Q: What surface of the target does the binder cover? The target is the ethyl tert-butyl ether degradation protein EthD from Hirsutella, and the binder is a 73-residue minibinder.

Target: MPAIVMITYARSPDLQFNHSHYYSTHMPLCNQKWAKYGFQSWDVVEMTEDSPYALMCVMRWTSMEAYQKAMQEEGAEIMADIKNFTNVRPVALKGTVKEQWSAGK

Starting binder: MIDAVEQQFKNLVRYLEKRNASPDDIEWTLGSLASQFGVDGLIDYEELRELIDNKQYDKAIKAAAALVRRHQQ

Here is the predicted structure of the unmutated complex.
């Protein structure tokens, strides 16, 4: 069963977020480290102003077990890089896809 | 698995130790991993910092993992 993992960054007056580092270093590091673990895709989303989150990365994995293995085996460097782009500790929201629909194909 | 969570914290600490990370960086990064499990607000950061300062990493790892396991019940 495919899994979705949403890495969220809470909105606050004190939020600092280095978008350049995030796009040019952090996310490519994820691609590099997790390519062999069923890491399928990601979307970085700037959330609307009514959201409690300022930014969210939506990751898609072949399974929850694949995500857990990737974090266990190759997560440390990625976690250690977070301080280099933000002062907010992210919260991960995780789930298994139970139903899906797509328009146009 | 319960062991998988503890292993994540252990692997993170070993990575940081190899890089001679400062106590500030270790505390922040352990807190960040705990936050991804939703338990950042449950950590006693005064106690965590003392464990890190005294290089009692196994105790810090076990404390964080226990919070996650208890939170996931």
């Amino acid at each position: 069963m495919p899994a979705i993992v949403m890495i969220t960054y809470a909105r606050s007056p004190d939020l600092q977020f280095n978008h350049s580092h995030y796009y040019s270093t952090h996310m490519p590091l994820c691609n590099q480290k997790w390519a062999k673990y069923g890491f399928q895709s990601w979307d970085v989303v700037e959330m609307t102003e009514d959201s409690p989150y300022a930014l969210m990365c939506v990751m898609r994995w072949t399974s929850m077990e694949a995500y857990q293995k990737a974090m266990q085996e190759e997560g440390a460097e990625i976690m250690a890089d977070i301080k280099n782009f933000t002062n907010v500790r992210p919260v991960a929201l995780k789930g298994t896809v139970k139903e899906q629909w797509s328009a146009g194909k | 698995m319960i062991d998988a969570v503890e292993q994540q914290f252990k692997n993170l600490v070993r990575y940081l130790e190899k890089r001679n990370a400062s106590p500030d960086d270790i505390e922040w990064t352990l807190g960040s991993l705990a936050s991804q499990f939703g338990v950042d607000g449950l950590i006693d950061y005064e106690e965590l910092r003392e464990l890190i300062d005294n290089k009692q990493y196994d105790k810090a790892i076990k404390a964080a993992a226990a919070l996650v396991r208890r939170h996931q019940q």

A: It covers a helical stretch of the target from M71 to K83, a loop carrying R89, and the strand that follows. Binder helix 1 lies along the helical stretch, while helix 2 reaches from target M79 to the loop and strand. Nothing here is measured in a lab: structures and outcomes alike are computed predictions.

Q: What would you expect N11→T + Q36→F to do to binding?

A: Probably weaken it. On helix 2, F36 adds contacts with target I7, M71 and P90 but loses a backbone hydrogen bond to target K94. On helix 1, T11 gives up the hydrogen bond to the backbone of target Q72. Either change could be responsible, and the start remains the incumbent, the best design so far.

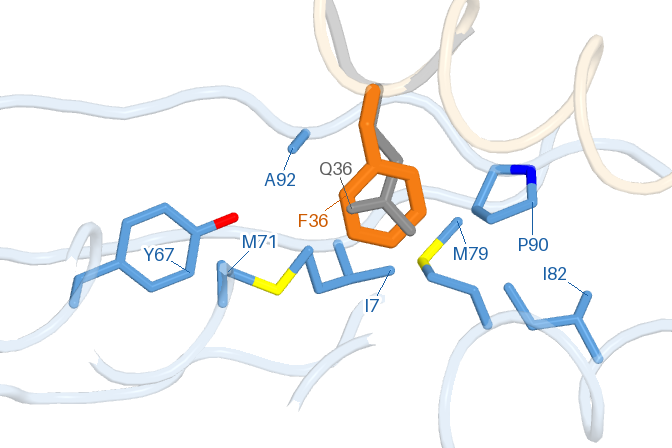
Q36→F, with the old side chain gray, the new one orange, and target residues including I7, M71 and M79 blue. Each close-up shows one of several predicted models, with close polar atoms joined by dashes; the text counts only contacts that most of the models share.

Q: Is the Q8→M + Q36→M design a stronger binder?

A: Yes, it is predicted to be stronger. M8, on helix 1, keeps glutamine's contacts with target M71 and Q72. M36 retains target M79 and A92, adds I7 and P90, and trades the bond to target K94 for backbone bonds with P90 and A92. Flexible, nonpolar methionine plausibly suits this hydrophobic patch. Both changes carry forward in the new incumbent.

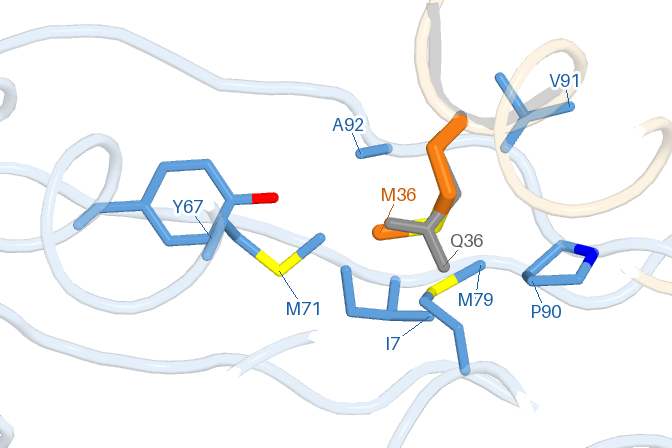
Q36→M among target I7, M79, P90 and A92.

Q: M8→E + G38→Y would impair recognition of the target. True?

A: Not true; predicted recognition stays steady. E8 still rests against target M71 and Q72. In a binder loop, Y38 hydrogen-bonds to target K94 and the backbone of A92, where glycine only grazes V91. Those gains may offset a cost of charge at position 8. The incumbent stays.

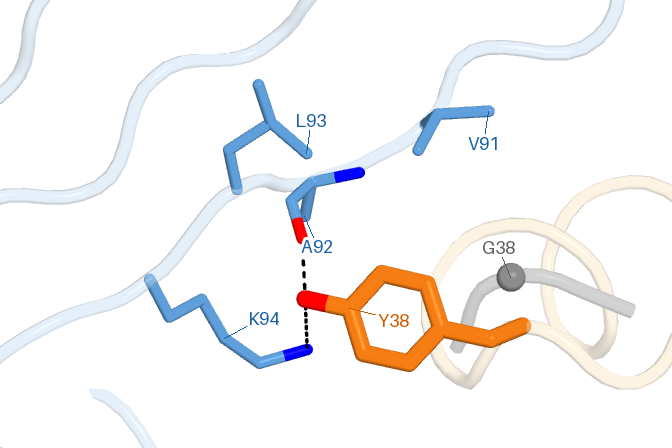
G38→Y beside target V91, A92 and K94.

Q: I'm worried L12→Y + E27→D + G31→Y might wreck binding. Should I be?

A: Yes, binding is predicted to worsen greatly. Y12, on helix 1, adds hydrogen bonds to the target backbone at M71 and G75. On helix 2, D27 and Y31 engage target R89, but binder W28 loses its backbone bond to that arginine. The bulkier residues may displace the existing fit.

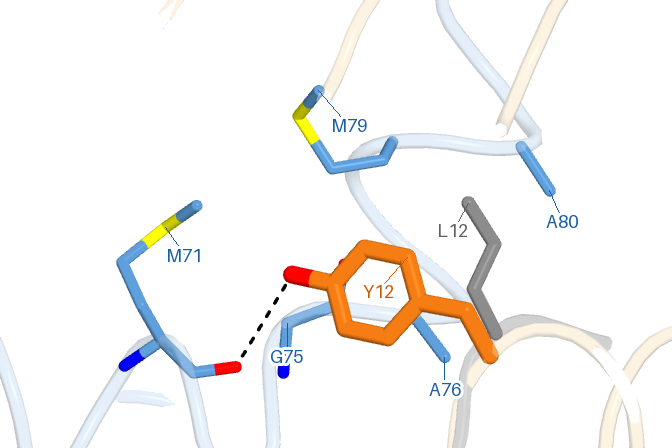
L12→Y near target M71, G75, A76 and M79.

Q: Is binding lower or higher after M8→K + L33→F?

A: Much lower, by prediction. In the incumbent, M8 touches target M71, and L33 on helix 2 touches target M79. The changed binder cannot be placed reliably, so its contacts are unknown. A charge or a rigid ring may sit poorly against these methionines.

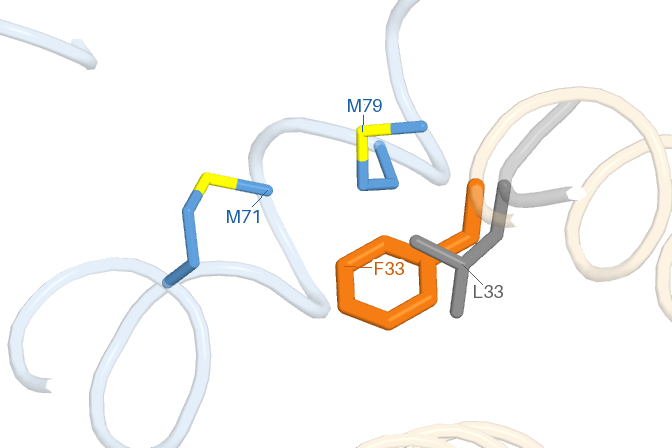
L33→F with target M71 and M79.

Q: What effect, if any, would you expect from V5→I + S35→A?

A: Probably weaker binding. Position 5, on helix 1, makes no lasting target contact with either residue. A35, on helix 2, still touches target R89 but lacks the hydroxyl that bonds to the backbone of target P90, which is a plausible cost.

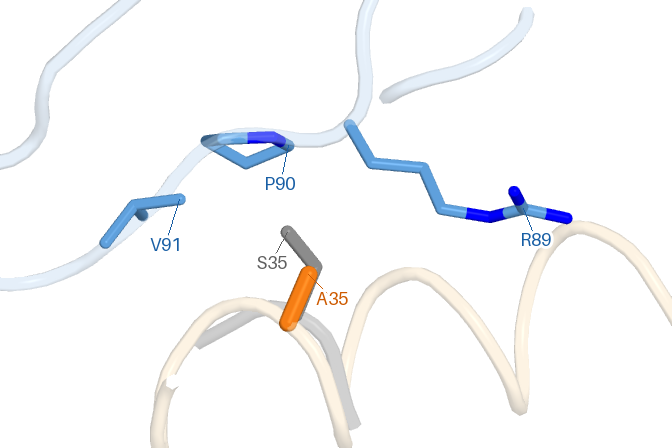
S35→A beside target R89, P90 and V91.

Q: Does L12→F + T29→I + S35→T make a stronger binder?

A: No, it is predicted to be far weaker. F12 adds target M71 and G75, I29 on helix 2 stays against target M79, and T35 keeps the bond to target P90. However, binder Q7, Y15 and D25 lose their packing against target Q72, A80 and K83, respectively, suggesting that the added bulk shifts the helices.

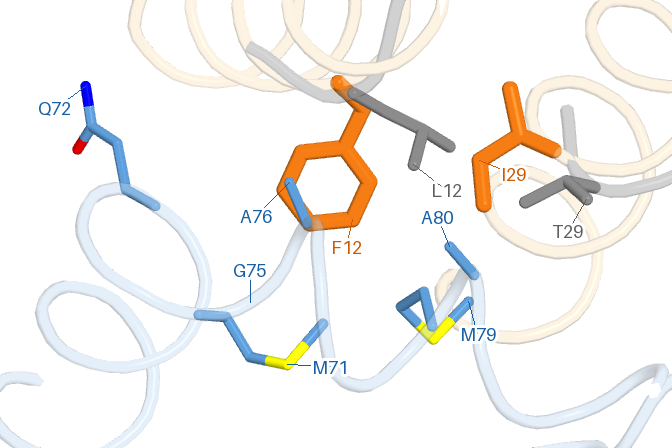
L12→F + T29→I with target M71, G75, A76 and M79.

Q: S32→A + D40→E + A64→L would impair recognition. Is that true?

A: Not true; recognition is predicted to improve. A32, on helix 2, lies against target R89 as serine does. In the binder loop, E40 forms a salt bridge with that arginine, which the shorter aspartate lacks in the incumbent. L64, on helix 4, has no regular target contact. The longer reach of glutamate may help, though no change is isolated. All three enter the new incumbent.

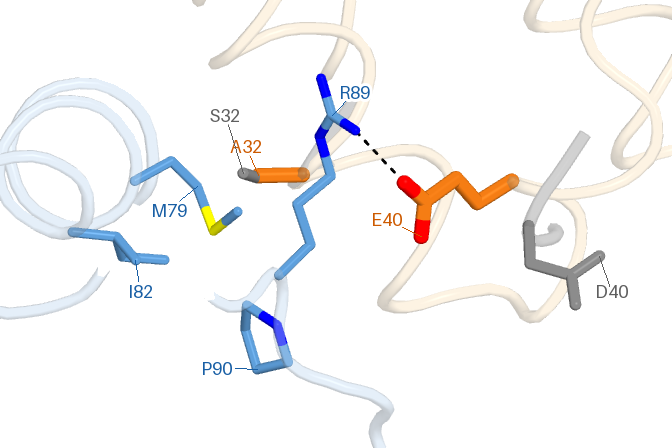
S32→A + D40→E with target M79, R89 and P90.

Q: Should I worry that A4→S + Y45→K might ruin binding?

A: No, it seems to leave predicted binding alone. S4, on helix 1, gains a hydrogen bond to target Q72, while K45, on helix 3, loses tyrosine's bond to target R89. The effects may cancel, or both may be small. Neither change is kept.

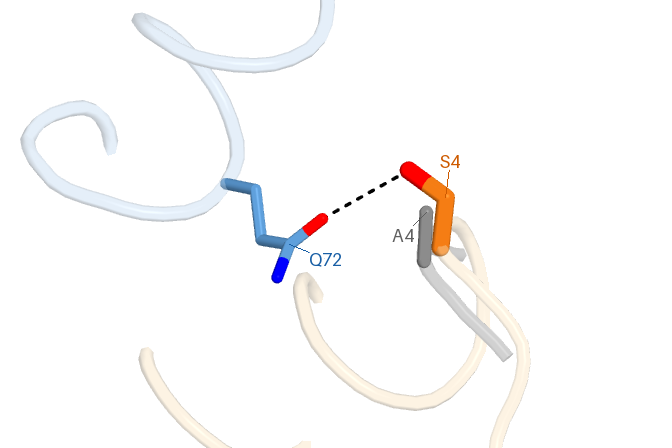
A4→S beside target Q72.

Q: Does binding end up lower or higher with W28→L + G31→E + M36→I?

A: Far lower in the prediction, with no dependable placement of the binder. The incumbent's W28 spans target I82, K83, N87, V88 and R89, a surface leucine is unlikely to cover. Branched I36 may also fit less well than methionine, but these three helix 2 changes cannot be separated.

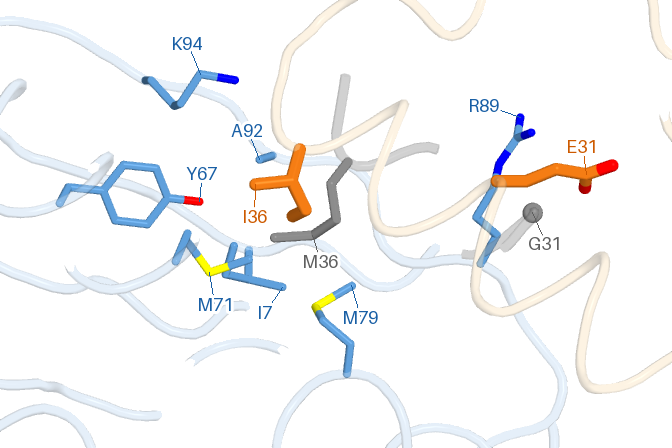
M36→I + G31→E with target I7, M79, R89 and A92.

Q: What do you expect M8→A + E27→K to do to binding strength?

A: Probably weaken it sharply. A8 keeps target Q72 but no longer reaches Q68 or M71, and binder L12 slips off target M79. K27 loses glutamate's faint contact with target R89. Both the lost packing and a positive charge near that arginine could contribute.

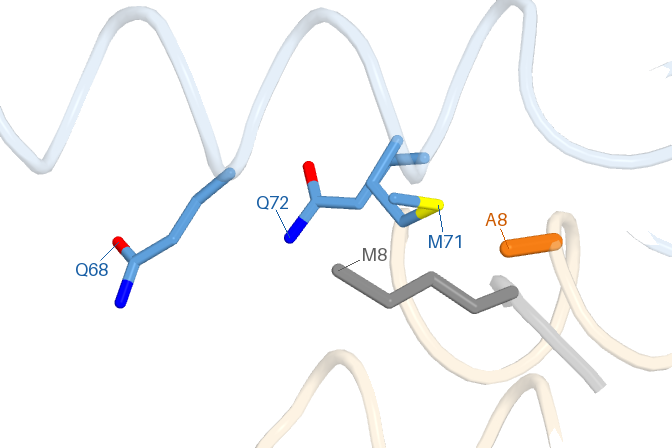
M8→A beside target Q68, M71 and Q72.

Q: Is M36→D + E40→D a stronger binder?

A: No, it is modelled as weaker. D36 gains a hydrogen bond to target Y67 and a salt bridge with target K94, but abandons the nonpolar patch. D40 loses the bridge to target R89. The new polar contacts apparently fail to repay those losses.

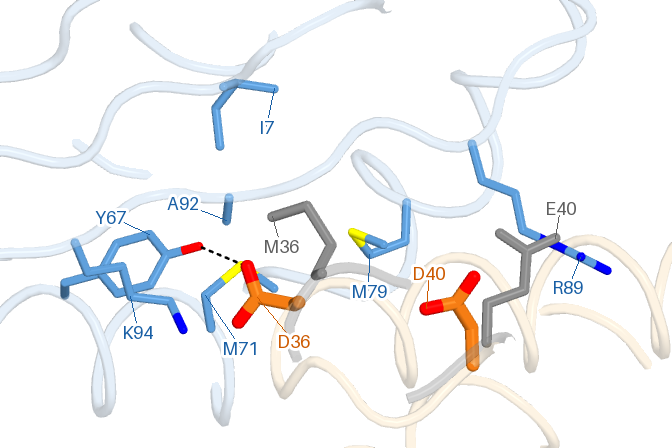
M36→D + E40→D with target Y67, M79, R89 and K94.

Q: True or false: T29→R + S35→W would impair recognition?

A: True, predicted recognition is impaired. R29 leaves target M79 for A80 and K83. W35 rests on target R89 and V91 but loses serine's bond to the target backbone. Small side chains may fit this face of helix 2 better.

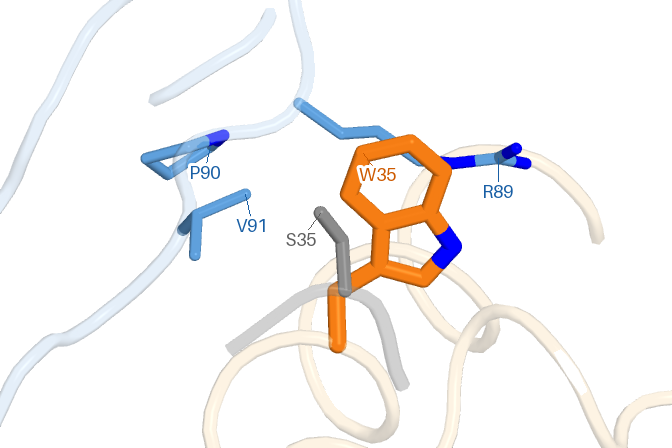
S35→W next to target R89, P90 and V91.

Q: I'm concerned Y15→L + W28→I might spoil binding. Should I be?

A: Yes, a large drop is predicted. L15, on helix 1, keeps target E77 and A80 but loses A76. Of tryptophan's broad footprint, I28 retains only target R89, without the backbone bond. Losing aromatic surface probably outweighs a new salt bridge between binder R19 and target E77.

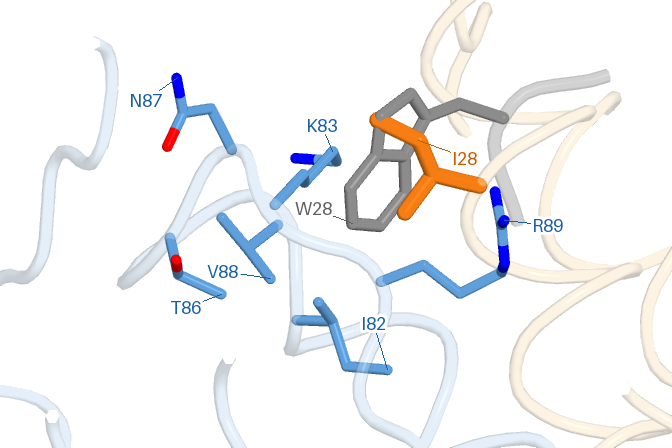
W28→I with target I82, K83, N87, V88 and R89.

Q: After I26→K + G31→L + F37→E, is binding lower or higher?

A: Neither; it is predicted to be essentially the same. Along helix 2, K26 stays off the target, L31 meets target R89, and E37 forms a salt bridge with target K94. Losses elsewhere, including binder L12's contact with target M79, may balance these gains. The incumbent holds.

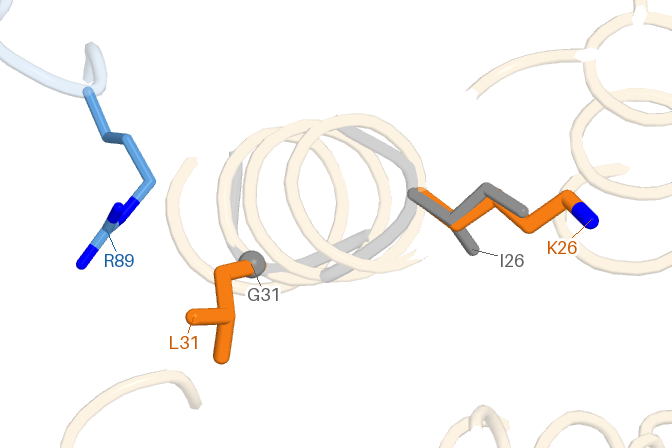
G31→L + I26→K with target R89.

Q: How would you expect E27→Y + A32→S to affect binding?

A: It probably weakens it a great deal. Y27 only brushes target R89, as glutamate does, and S32 gains a hydrogen bond to it. These local contacts do not explain the drop, though farther away binder Q7 and N11 lose their hold on target Q72.

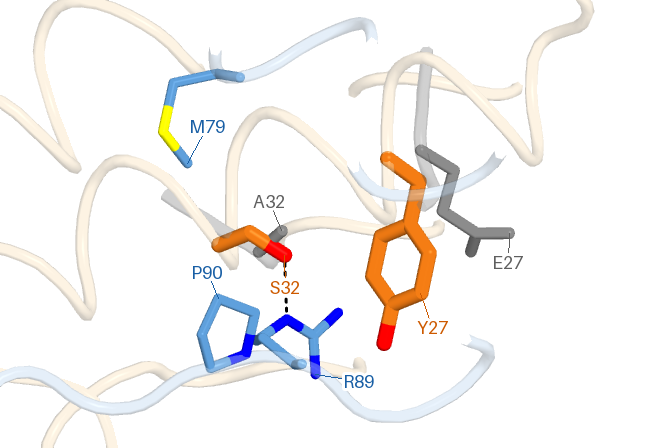
A32→S + E27→Y with target M79, R89 and P90.

Q: Does the A32→S + M36→Q design bind more strongly?

A: No, its predicted binding is weaker. Both changes restore starting residues. S32 still touches target R89, while Q36 loses target I7 and P90 and moves its backbone bond from target A92 to K94. That is consistent with the patch preferring methionine, although serine may share the blame.

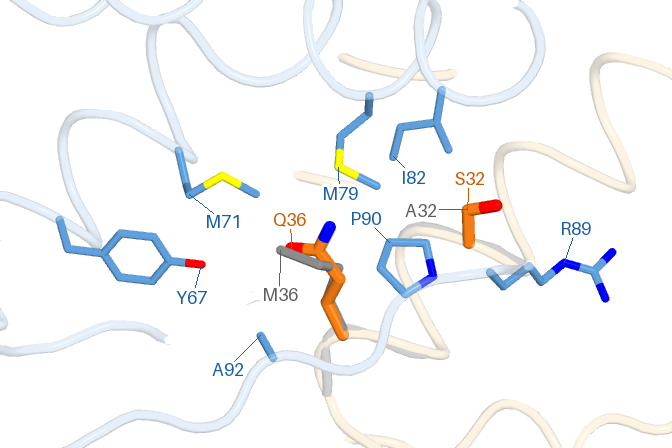
M36→Q + A32→S with target M79, R89, P90 and A92.

Q: A32→R + E40→N + Y45→W would impair recognition of the target. True?

A: True, and severely so in the prediction. All three incumbent residues contact target R89, and no trustworthy arrangement emerges for their replacements. Adding a positive charge beside that arginine while removing its acidic partner is a likely cause.

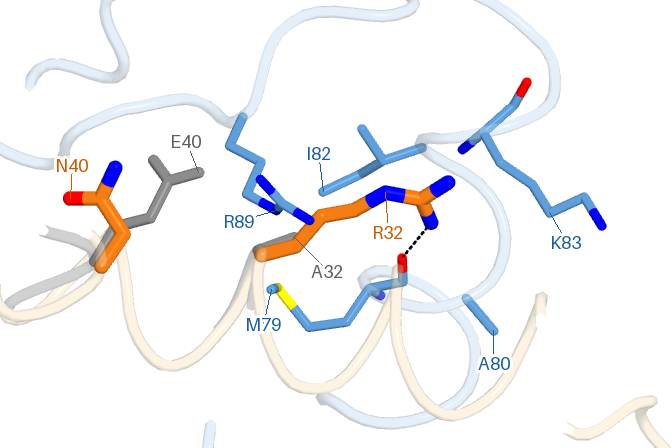
A32→R + E40→N with target M79, I82, K83 and R89.

Q: Which design is best overall?

A: The incumbent, carrying Q8→M + S32→A + Q36→M + D40→E + A64→L. It is predicted to bind far better than the start, with a confidently modelled interface.

Final binder: MIDAVEQMFKNLVRYLEKRNASPDDIEWTLGALASMFGVEGLIDYEELRELIDNKQYDKAIKALAALVRRHQQ

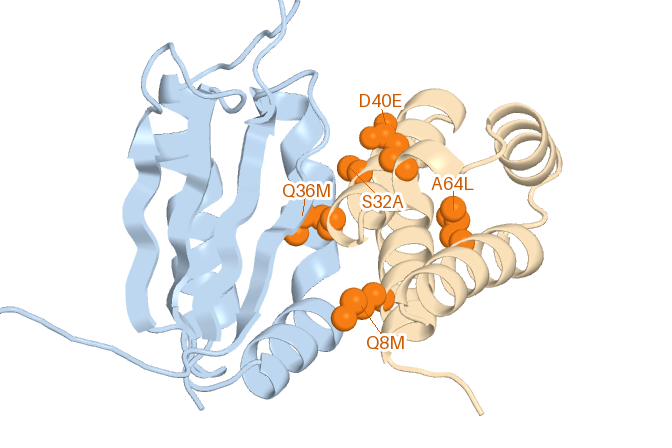
The final complex, with the target pale blue, the binder pale orange, and side chains that differ from the start as orange spheres.

Q: What does this target want from a binder?

A: The predictions favor well-fitted nonpolar packing with a few polar anchors, though every design combines changes, so each position's role is inferred. On helix 1, they favor M8 against target M71, L12 against target A76 and M79, and aromatic Y15 along the same stretch. On helix 2, they favor broad W28 across the target loop and flexible M36 against target I7, M79, P90 and A92. Around target R89, the preferred binder residues are small A32, acidic E40, and S35 with its hydroxyl bonded to the target backbone.

The predictions disfavor designs that enlarge binder positions 12, 29, 32 or 33, shrink 8 or 28, or replace M36 with a polar or branched residue. Extra hydrogen bonds and salt bridges tend to bring no predicted gain when existing contacts are given up along the way.